# A minibinder against a Rieske domain-containing protein

The target, a Rieske domain-containing protein: MMKRFCLLILCFVCFSCGKSSDYVPDVAVNFSAPLSDPRLSKLTAAGGAVLISGYGVSGLIIYRSASGYVAYDRCSSYQPEKRCAVTLDDPALTVTDPCSGSKFSLNDGSPVKAPATRSLKSYSVNVSNNEIFVSN

The starting binder, 65 residues long: QQYYNNYEDDTYESLLKSLQRFAKYIKKFAKEYRENPDDEELRFILRNLIYQYRIALRKLERLAQ

Modelled complex:
């Protein structure tokens, strides 16, 4: 009786895993730092990007475009249940998913090299009194 | 995609550094594109770099007024 219940519970959990593989999940993000923070030094001019660990699903990307700041989750949109974190290319205008070879533009998060077909998950950015805030 | 636009961060010094950074990238990718003219990724990147350079230049011109 208990052995069959445990097997049924394990099978039920296995069936649930398929739903999470399609999208990067929503996780609460509330990051802030002064713009003088050494982690943000590449943001002193446009065309620079930084990686911030410990936030979101797989960390944050903050990019300063000539049009302003944008932020994304580092988690690749391709097979997102694998949690593969994208890496900055040189120069940091694109990022690469090292697990699949997918690439994304930091201008808008859109895929620019297959197999990814979805954009990176984006976060809101606000700057006030020389502090940057990244949130959802 | 929504950009946060904070004009306080667009100082003369910051815009000059931005133009220098974009010019360096444009020079590099223009060379690679000439060697690989069918590369759609290089074309996309180069077009975006030129677009961003023009935005930074317009901002600098407005500050000079």
């Amino acid at each position: 009786m208990m052995k069959r219940f445990c097997l049924l519970i394990l099978c039920f959990v296995c069936f649930s895993c398929g739903k999470s593989s399609d999208y990067v999940p929503d996780v609460a993000v509330n990051f802030s730092a002064p713009l003088s923070d050494p982690r943000l030094s590449k943001l002193t001019a446009a065309g620079g990007a930084v990686l911030i660990s410990g936030y979101g699903v797989s960390g944050l990307i903050i990019y300063r475009s000539a049009s302003g700041y944008v932020a994304y989750d580092r988690c690749s949109s391709y097979q997102p249940e694998k949690r593969c974190a994208v890496t900055l290319d040189d120069p940091a205008l694109t990022v690469t998913d090292p697990c699949s070879g997918s690439k994304f533009s930091l201008n808008d998060g859109s895929p620019v090299k297959a197999p990814a077909t979805r954009s990176l998950k984006s976060y809101s950015v606000n700057v006030s009194n020389n502090e940057i805030f990244v949130s959802n | 995609q929504q950009y946060y636009n904070n004009y306080e961060d667009d100082t003369y010094e910051s815009l000059l550094k931005s133009l220098q950074r974009f010019a360096k990238y444009i020079k590099k990718f223009a060379k690679e594109y000439r060697e690989n003219p069918d590369d759609e990724e290089l074309r996309f990147i180069l077009r975006n770099l030129i677009y961003q350079y023009r935005i930074a230049l317009r901002k600098l011109e407005r500050l000079a007024q």

The binder met the target with an N-terminal loop and two helices. The loop lay against target Arg64 and Tyr69, and helix 1 ran from target Ala45, Ala46 and Gly47 to Pro91 and Leu93. Helix 2 reached from target Lys103 and Val112, past Tyr63 and Asn107, to Ala66.

All structures and changes in binding described here were predicted by computation, and none was measured. Each mutant was compared with its parent, the best design up to that point. Mutations always refer to the binder.

## Helix 2 and the N-terminal loop

The first mutant was Asp9Leu + Asn48Phe + Gln52His. Asp9 had hydrogen-bonded to target Arg64 and Tyr69, Asn48 had grazed target Asn107, and Gln52 had bonded to target Tyr63, Asn107 and the Ala66 backbone. Predicted affinity was severely compromised. Leu9 packed on target Leu35 and Tyr69, and Phe48 on target Leu93 and Asn107, while His52 kept only the Tyr63 bond. The new packing perhaps failed to repay the lost hydrogen bonds.

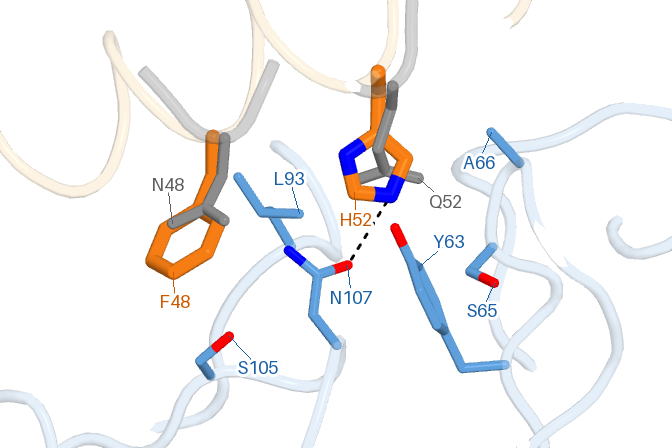
Gln52His and Asn48Phe near target Tyr63, Ala66, Leu93 and Asn107, with old side chains gray, new ones orange and target residues blue. Dashes in these pictures mark polar contacts in a single prediction; only those that persist from model to model count as bonds in the text.

In Tyr3Asn + Phe44Ile + Lys59Tyr, Tyr3 had brushed target Tyr69, Phe44 had rested on target Ser105 and Val112, and Lys59 had bonded to the target's Ala66 backbone. With these mutations, affinity was expected to fall. Asn3 and Tyr59 made only glancing contact, and Ile44 held Val112 alone. The smaller side chain at 44 and the missing bond at 59 were both plausible costs.

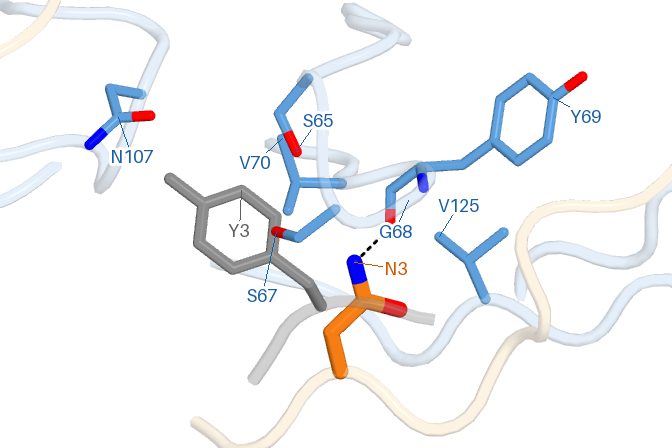
Tyr3Asn near target Tyr69, Val70 and Val125.

Tyr3Val + Leu49Ser + Gln52Glu changed the same peripheral tyrosine, a leucine packed on target Leu93, and the glutamine bonded to target Tyr63, Asn107 and Ala66. There was reason to expect stronger binding, and this mutant became the parent. The binder shifted: Val3 had no steady contact, Ser49 only skimmed Leu93, and Glu52 kept the Tyr63 and Ala66 bonds. Binder Phe22 now reached target Leu93, and Phe44 reached target Thr94. The smaller residue at 49 may have let the helices reseat.

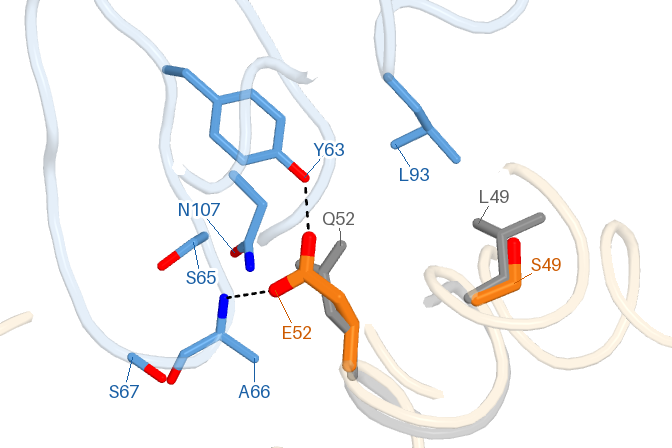
Gln52Glu and Leu49Ser near target Tyr63, Ser65, Ala66 and Leu93.

Next came Val3Asn + Asp10Phe + Ile45Lys + Asn48Phe. Val3 had been free, Asp10 had formed a salt bridge with target Arg64, and Ile45 and Asn48 had both grazed target Leu93. Predicted affinity improved, and all four mutations were carried forward.

The binder moved again. Asn3 stayed free, but Phe10 covered target Ala45, Ala46, Arg64 and Ala66, and Phe48 packed on target Tyr63, Leu93 and Asn107. Lys45 lay on Leu93, despite the like charge of nearby target Lys103. The backbones of binder Asn5 and Tyr7 bonded to target Asn130. Alanines leave room for a flat ring, so burying Phe10 plausibly outweighed the salt bridge, although its share was not isolated.

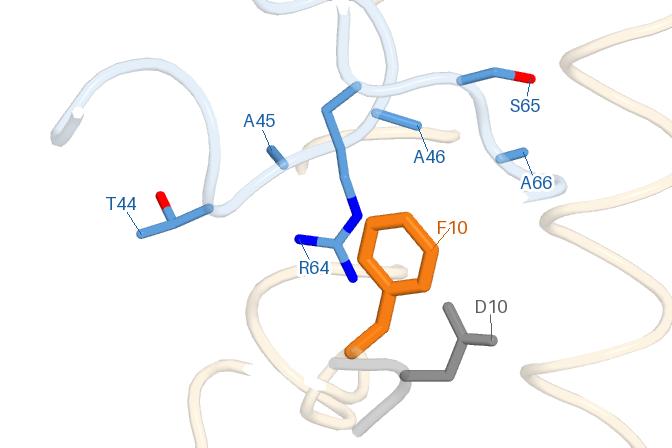
Asp10Phe near target Ala45, Ala46, Arg64 and Ala66.

## Around target Ala46 and Gly47

Phe10Ile + Arg21Lys + Glu41His + Ala56Lys replaced that ring and an arginine that had bonded to the target's Ala46 backbone and packed on Gly47. Glu41 had paired with target Lys103, and Ala56 had brushed target Ala66. A binder carrying this set was predicted to lose much of its affinity. No reliable complex emerged, so new contacts could not be read; disturbing several anchors together was a possible cause.

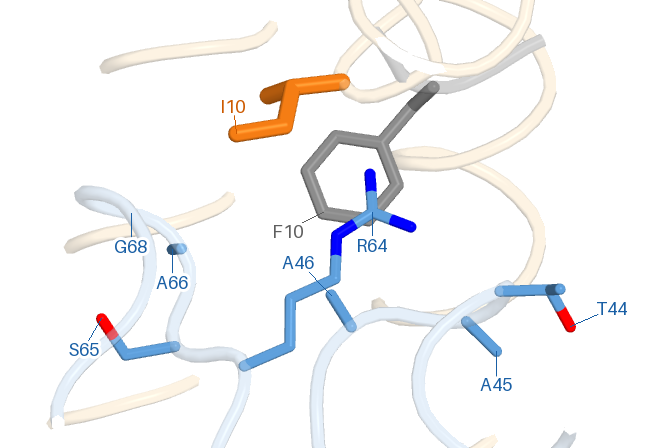
Phe10Ile near target Ala45, Ala46, Arg64 and Ala66.

In Asp9Trp + Arg21Leu + Phe48His + Glu52Tyr, Asp9 had by now only grazed target Arg64. Arg21 had held target Ala46, Phe48 had covered target Leu93, and Glu52 had bonded to target Tyr63, Ser65 and Ala66. Far weaker binding was to be expected. The binder's position was again uncertain. Leucine cannot make arginine's side-chain hydrogen bonds, and tyrosine may have been too bulky at 52.

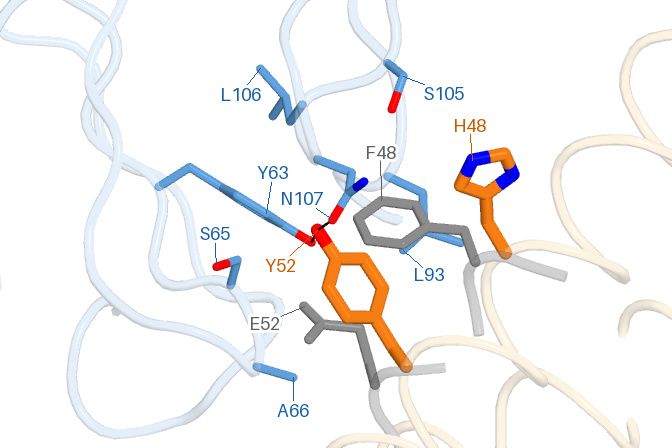
Glu52Tyr and Phe48His near target Tyr63, Ser65, Ala66 and Leu93.

Arg21Leu + Phe22Ile + Lys45Val changed the Arg21 bond again, along with a ring on target Ala46 and Gly47 and the lysine on target Leu93. Modelled affinity was badly compromised. Leu21 kept Gly47 but lost the hydrogen bond, Ile22 kept only Ala46, and Val45 scarcely reached Leu93. Glycine leaves the backbone exposed, which probably suited a hydrogen-bond donor and a flat ring better than branched aliphatic groups.

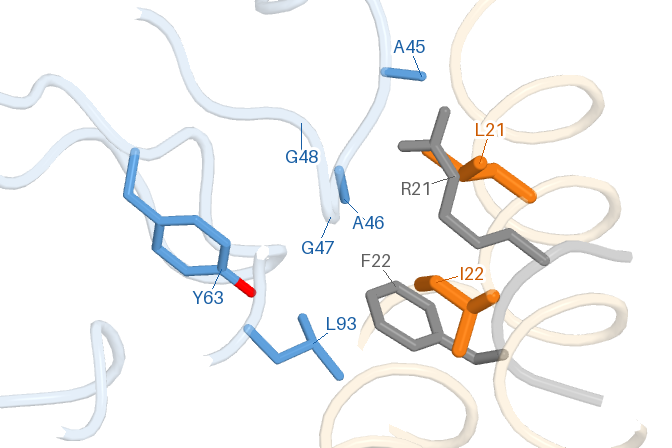
Arg21Leu and Phe22Ile near target Ala46 and Gly47.

Asn6Tyr + Phe10Glu + Arg21Gly + Phe48Leu altered a light contact with target Asn130, both Phe10 and Arg21 on target Ala46, and the ring on target Tyr63, Leu93 and Asn107. Affinity was predicted to fall steeply. Tyr6 and Gly21 had no steady partners, Glu10 only brushed target Arg64 and Ala66, and Leu48 retained just Asn107. Less of the target was covered, and glycine may also have destabilized helix 1.

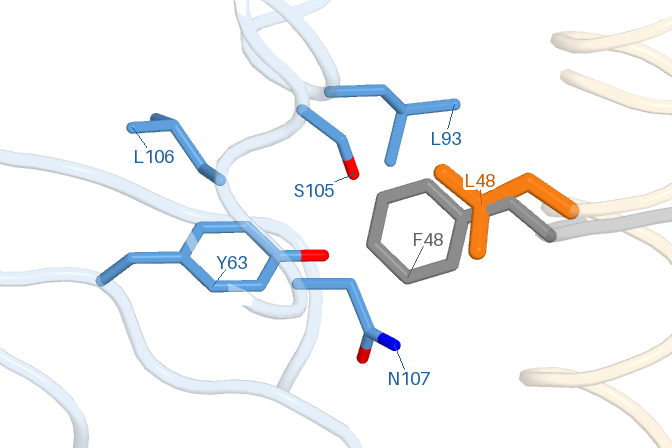
Phe48Leu near target Tyr63, Leu93 and Asn107.

## The loop at position 7 and the middle of helix 2

In Tyr7Leu + Tyr25Phe + Lys45Arg + Ile55Val, Tyr7 had packed on target Leu35 and Ser36, its backbone bonded to target Tyr69 and Asn130. Tyr25 had covered target Pro91 and Leu93, Lys45 had lain on Leu93, and Ile55 on target Ala66 and Ser67. There was reason to expect much weaker binding. In a shifted pose, Phe25 kept its partners, Arg45 paired with target Asp89, and Val55 held only Ala66. Leu7 let go and binder Glu8 lost its backbone bonds, suggesting that the tyrosine had helped seat the loop.

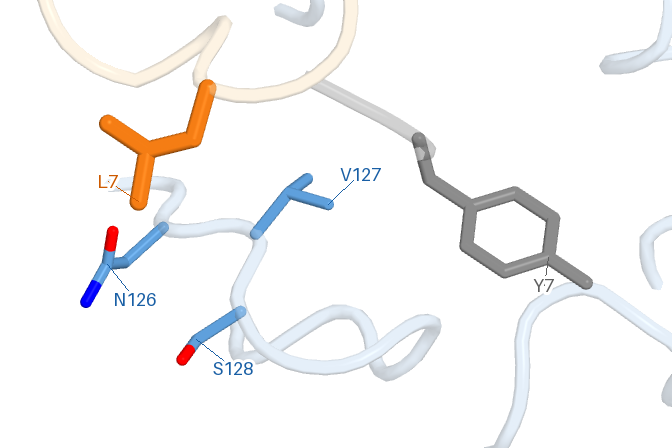
Tyr7Leu near target Asn126, Val127 and Ser128, with the old binder laid onto the new pose.

Tyr7Ser + Ser18Val + Lys45Gln changed the same tyrosine and lysine, and a serine bonded to the target's Ala46 backbone. Predicted affinity was heavily compromised. Ser7 detached, and Gln45 bonded to target Thr94. Val18 still packed on Ala46 but had no hydroxyl to bond with. That loss and the loosened loop could each have contributed.

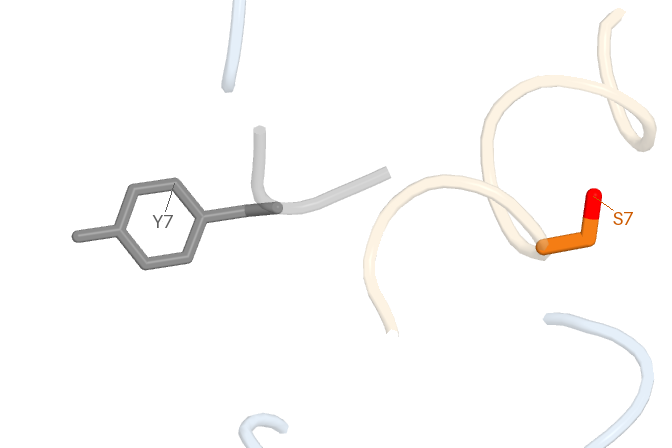
Tyr7Ser, with the old binder laid onto the new pose and no target residue close enough to draw.

In Lys24Arg + Phe48Asn + Glu52Gln, Lys24 had been free, Phe48 had packed on target Tyr63, Leu93 and Asn107, and Glu52 had bonded to target Tyr63, Ser65 and Ala66. Affinity was expected to hold roughly steady, and the parent was retained. Arg24 stayed free, Asn48 touched only Asn107, and Gln52 kept the Tyr63 and Ala66 bonds. Binder Tyr7 left target Leu35 and Ser36, while Asp9 gained a salt bridge to target Arg64, perhaps in compensation. Neither Phe48, the charge at 52 nor that Tyr7 packing therefore seemed essential.

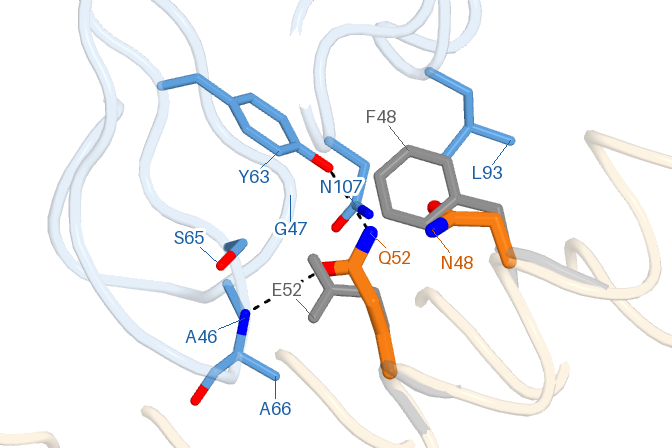
Glu52Gln and Phe48Asn near target Tyr63, Ala66, Leu93 and Asn107.

## The aromatic face of helix 1 and the end of helix 2

Tyr7Arg + Phe22Trp + Phe29Trp + Ala56Asp replaced the tyrosine on target Leu35, the rings on target Gly47 and Pro91, and an alanine grazing target Ala66. Binding was expected to be far weaker. Without a dependable pose, crowding by the larger tryptophans remained only a conjecture.

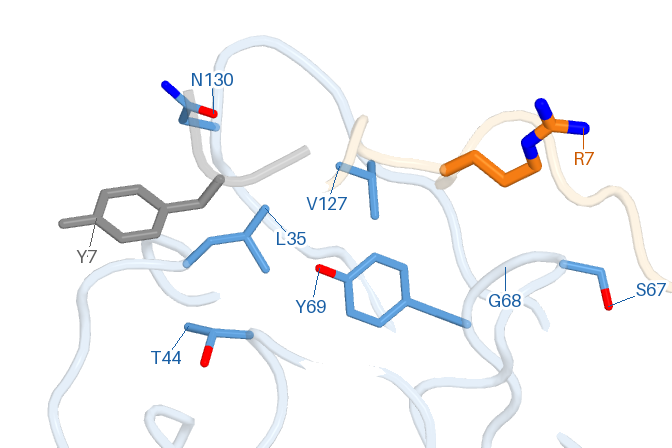
Tyr7Arg near target Leu35, Tyr69 and Asn130, with the mutant laid onto the parent's pose.

In Phe22Tyr + Tyr51Phe + Ile55Asp, Phe22 had covered target Ala46 and Gly47, Tyr51 had brushed target Ser67 and Asn107, and Ile55 had packed on target Ala66 and Ser67. Computed affinity was greatly compromised. The binder could not be placed with confidence. A hydroxyl at 22 or a charge at 55 might have been costly to bury.

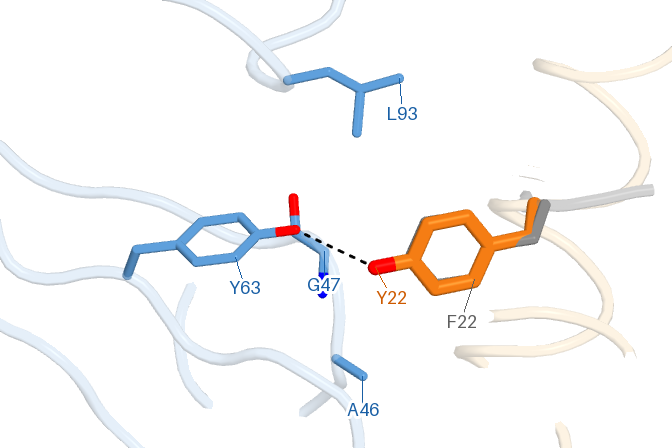
Phe22Tyr near target Ala46, Gly47, Tyr63 and Leu93.

Phe48Met + Ile55Gln + Lys59His changed the ring on target Tyr63, Leu93 and Asn107, the same isoleucine, and the lysine bonded to target Ala66. With this set, affinity was predicted to fall. Met48 and His59 preserved their predecessors' contacts, whereas Gln55 merely skimmed target Ala66 and Ser67. Poorer nonpolar packing at 55 was thus a reasonable suspect.

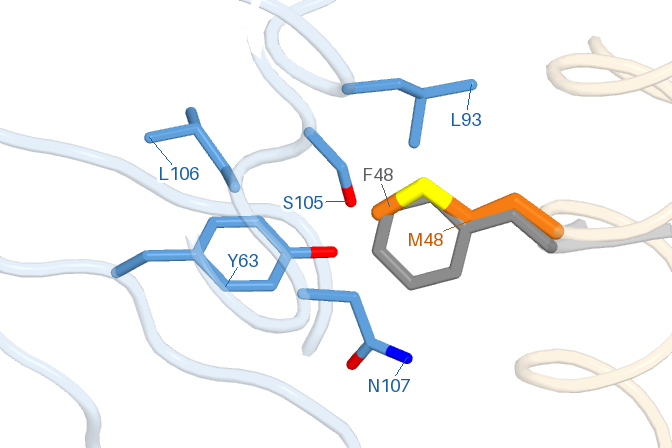
Phe48Met near target Tyr63, Leu93 and Asn107.

In Asp9Ala + Phe22Trp + Phe44Ile + Lys59Leu, Asp9 had grazed target Arg64, Phe22 had covered target Gly47, Phe44 had packed on target Thr94, Ser105 and Val112, and Lys59 had bonded to target Ala66. There was reason to expect a large loss of binding. No trustworthy pose resulted, so contacts offered no explanation, though Phe22Trp and Phe44Ile had each appeared in a mutant predicted to be weaker.

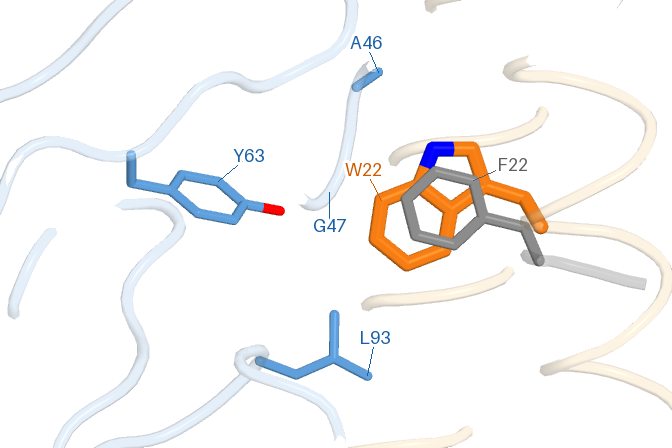
Phe22Trp near target Ala46, Gly47, Tyr63 and Leu93.

## Loop positions 7 to 10

Tyr7Gln + Asp9Trp + Ile55Asn replaced the tyrosine on target Leu35 and Ser36, the aspartate near target Arg64, and the isoleucine on target Ala66 and Ser67. Predicted affinity was compromised. Neither Gln7 nor Trp9 found a steady partner, and binder Glu8 lost its hold on target Arg64 and Val127. Asn55 bonded to Ser67, apparently too little to offset the lost packing.

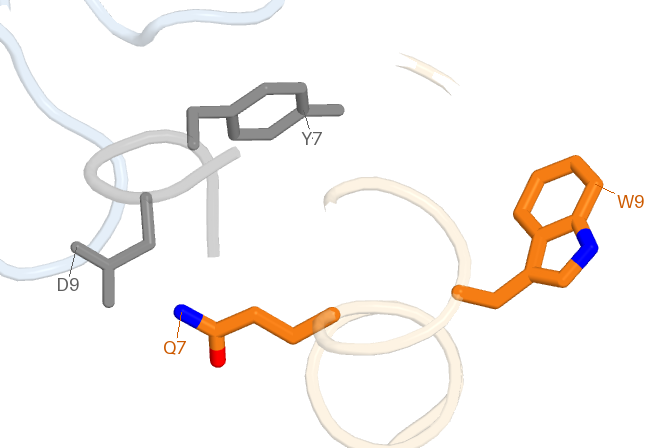
Tyr7Gln and Asp9Trp, with the old binder laid onto the new pose and no target residue close enough to draw.

In Phe10Leu + Phe29Tyr + Glu41His + Lys59Glu, Phe10 had covered target Arg64 and the nearby alanines, and Phe29 target Pro91 and Leu93. Glu41 had paired with target Lys103, and Lys59 had bonded to target Ala66. Affinity was expected to fall. Leu10 lost steady contact, and the other three made only faint contacts. The cost was probably shared between lost packing and lost polar bonds.

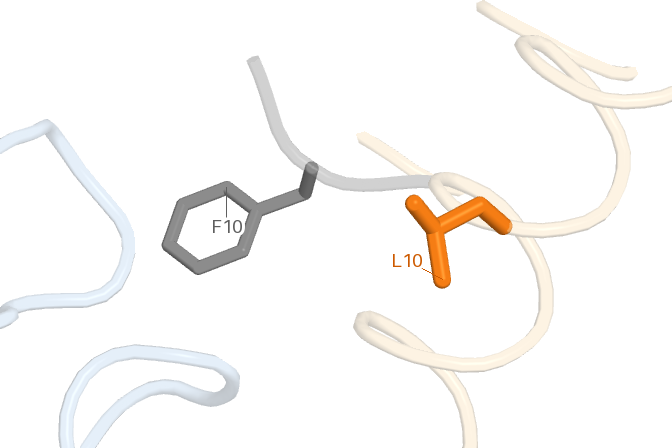
Phe10Leu, with the old binder laid onto the new pose and no target residue close enough to draw.

## The whole interface

The best design was the fourth mutant, which differed from the start by Tyr3Asn + Asp10Phe + Ile45Lys + Asn48Phe + Leu49Ser + Gln52Glu. Its interface was modelled with confidence, and its predicted binding was far stronger than the starting binder's.

Its sequence: QQNYNNYEDFTYESLLKSLQRFAKYIKKFAKEYRENPDDEELRFKLRFSIYEYRIALRKLERLAQ

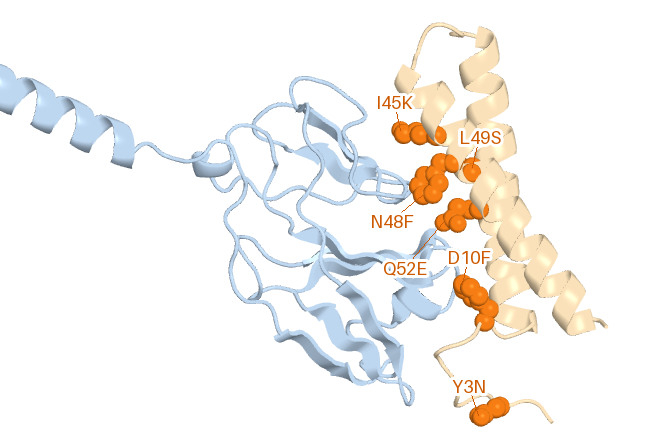
The final complex, with the target pale blue, the binder pale orange and side chains that differ from the start shown as orange spheres.

Because mutations always came in groups, preferences at single positions remained inferences. The predictions favored binder rings over the target's small and nonpolar residues: Phe10 and Phe22 around Ala46, Tyr25 and Phe29 on Pro91 and Leu93, and Phe44 on Val112. They also favored Tyr7 in the loop and a nonpolar Ile55 against target Ala66.

Among polar groups, they favored binder Ser18 and Arg21 bonding to the target's Ala46 backbone, Glu41 opposite target Lys103, Glu or Gln at 52 beside target Tyr63, and a hydrogen-bond donor at 59 for the target's Ala66 backbone. Position 48 appeared more tolerant. The changes to avoid, on these predictions, were replacing the rings at 7, 10, 22 or 44, removing Arg21, placing a ring at 52, and making 55 polar.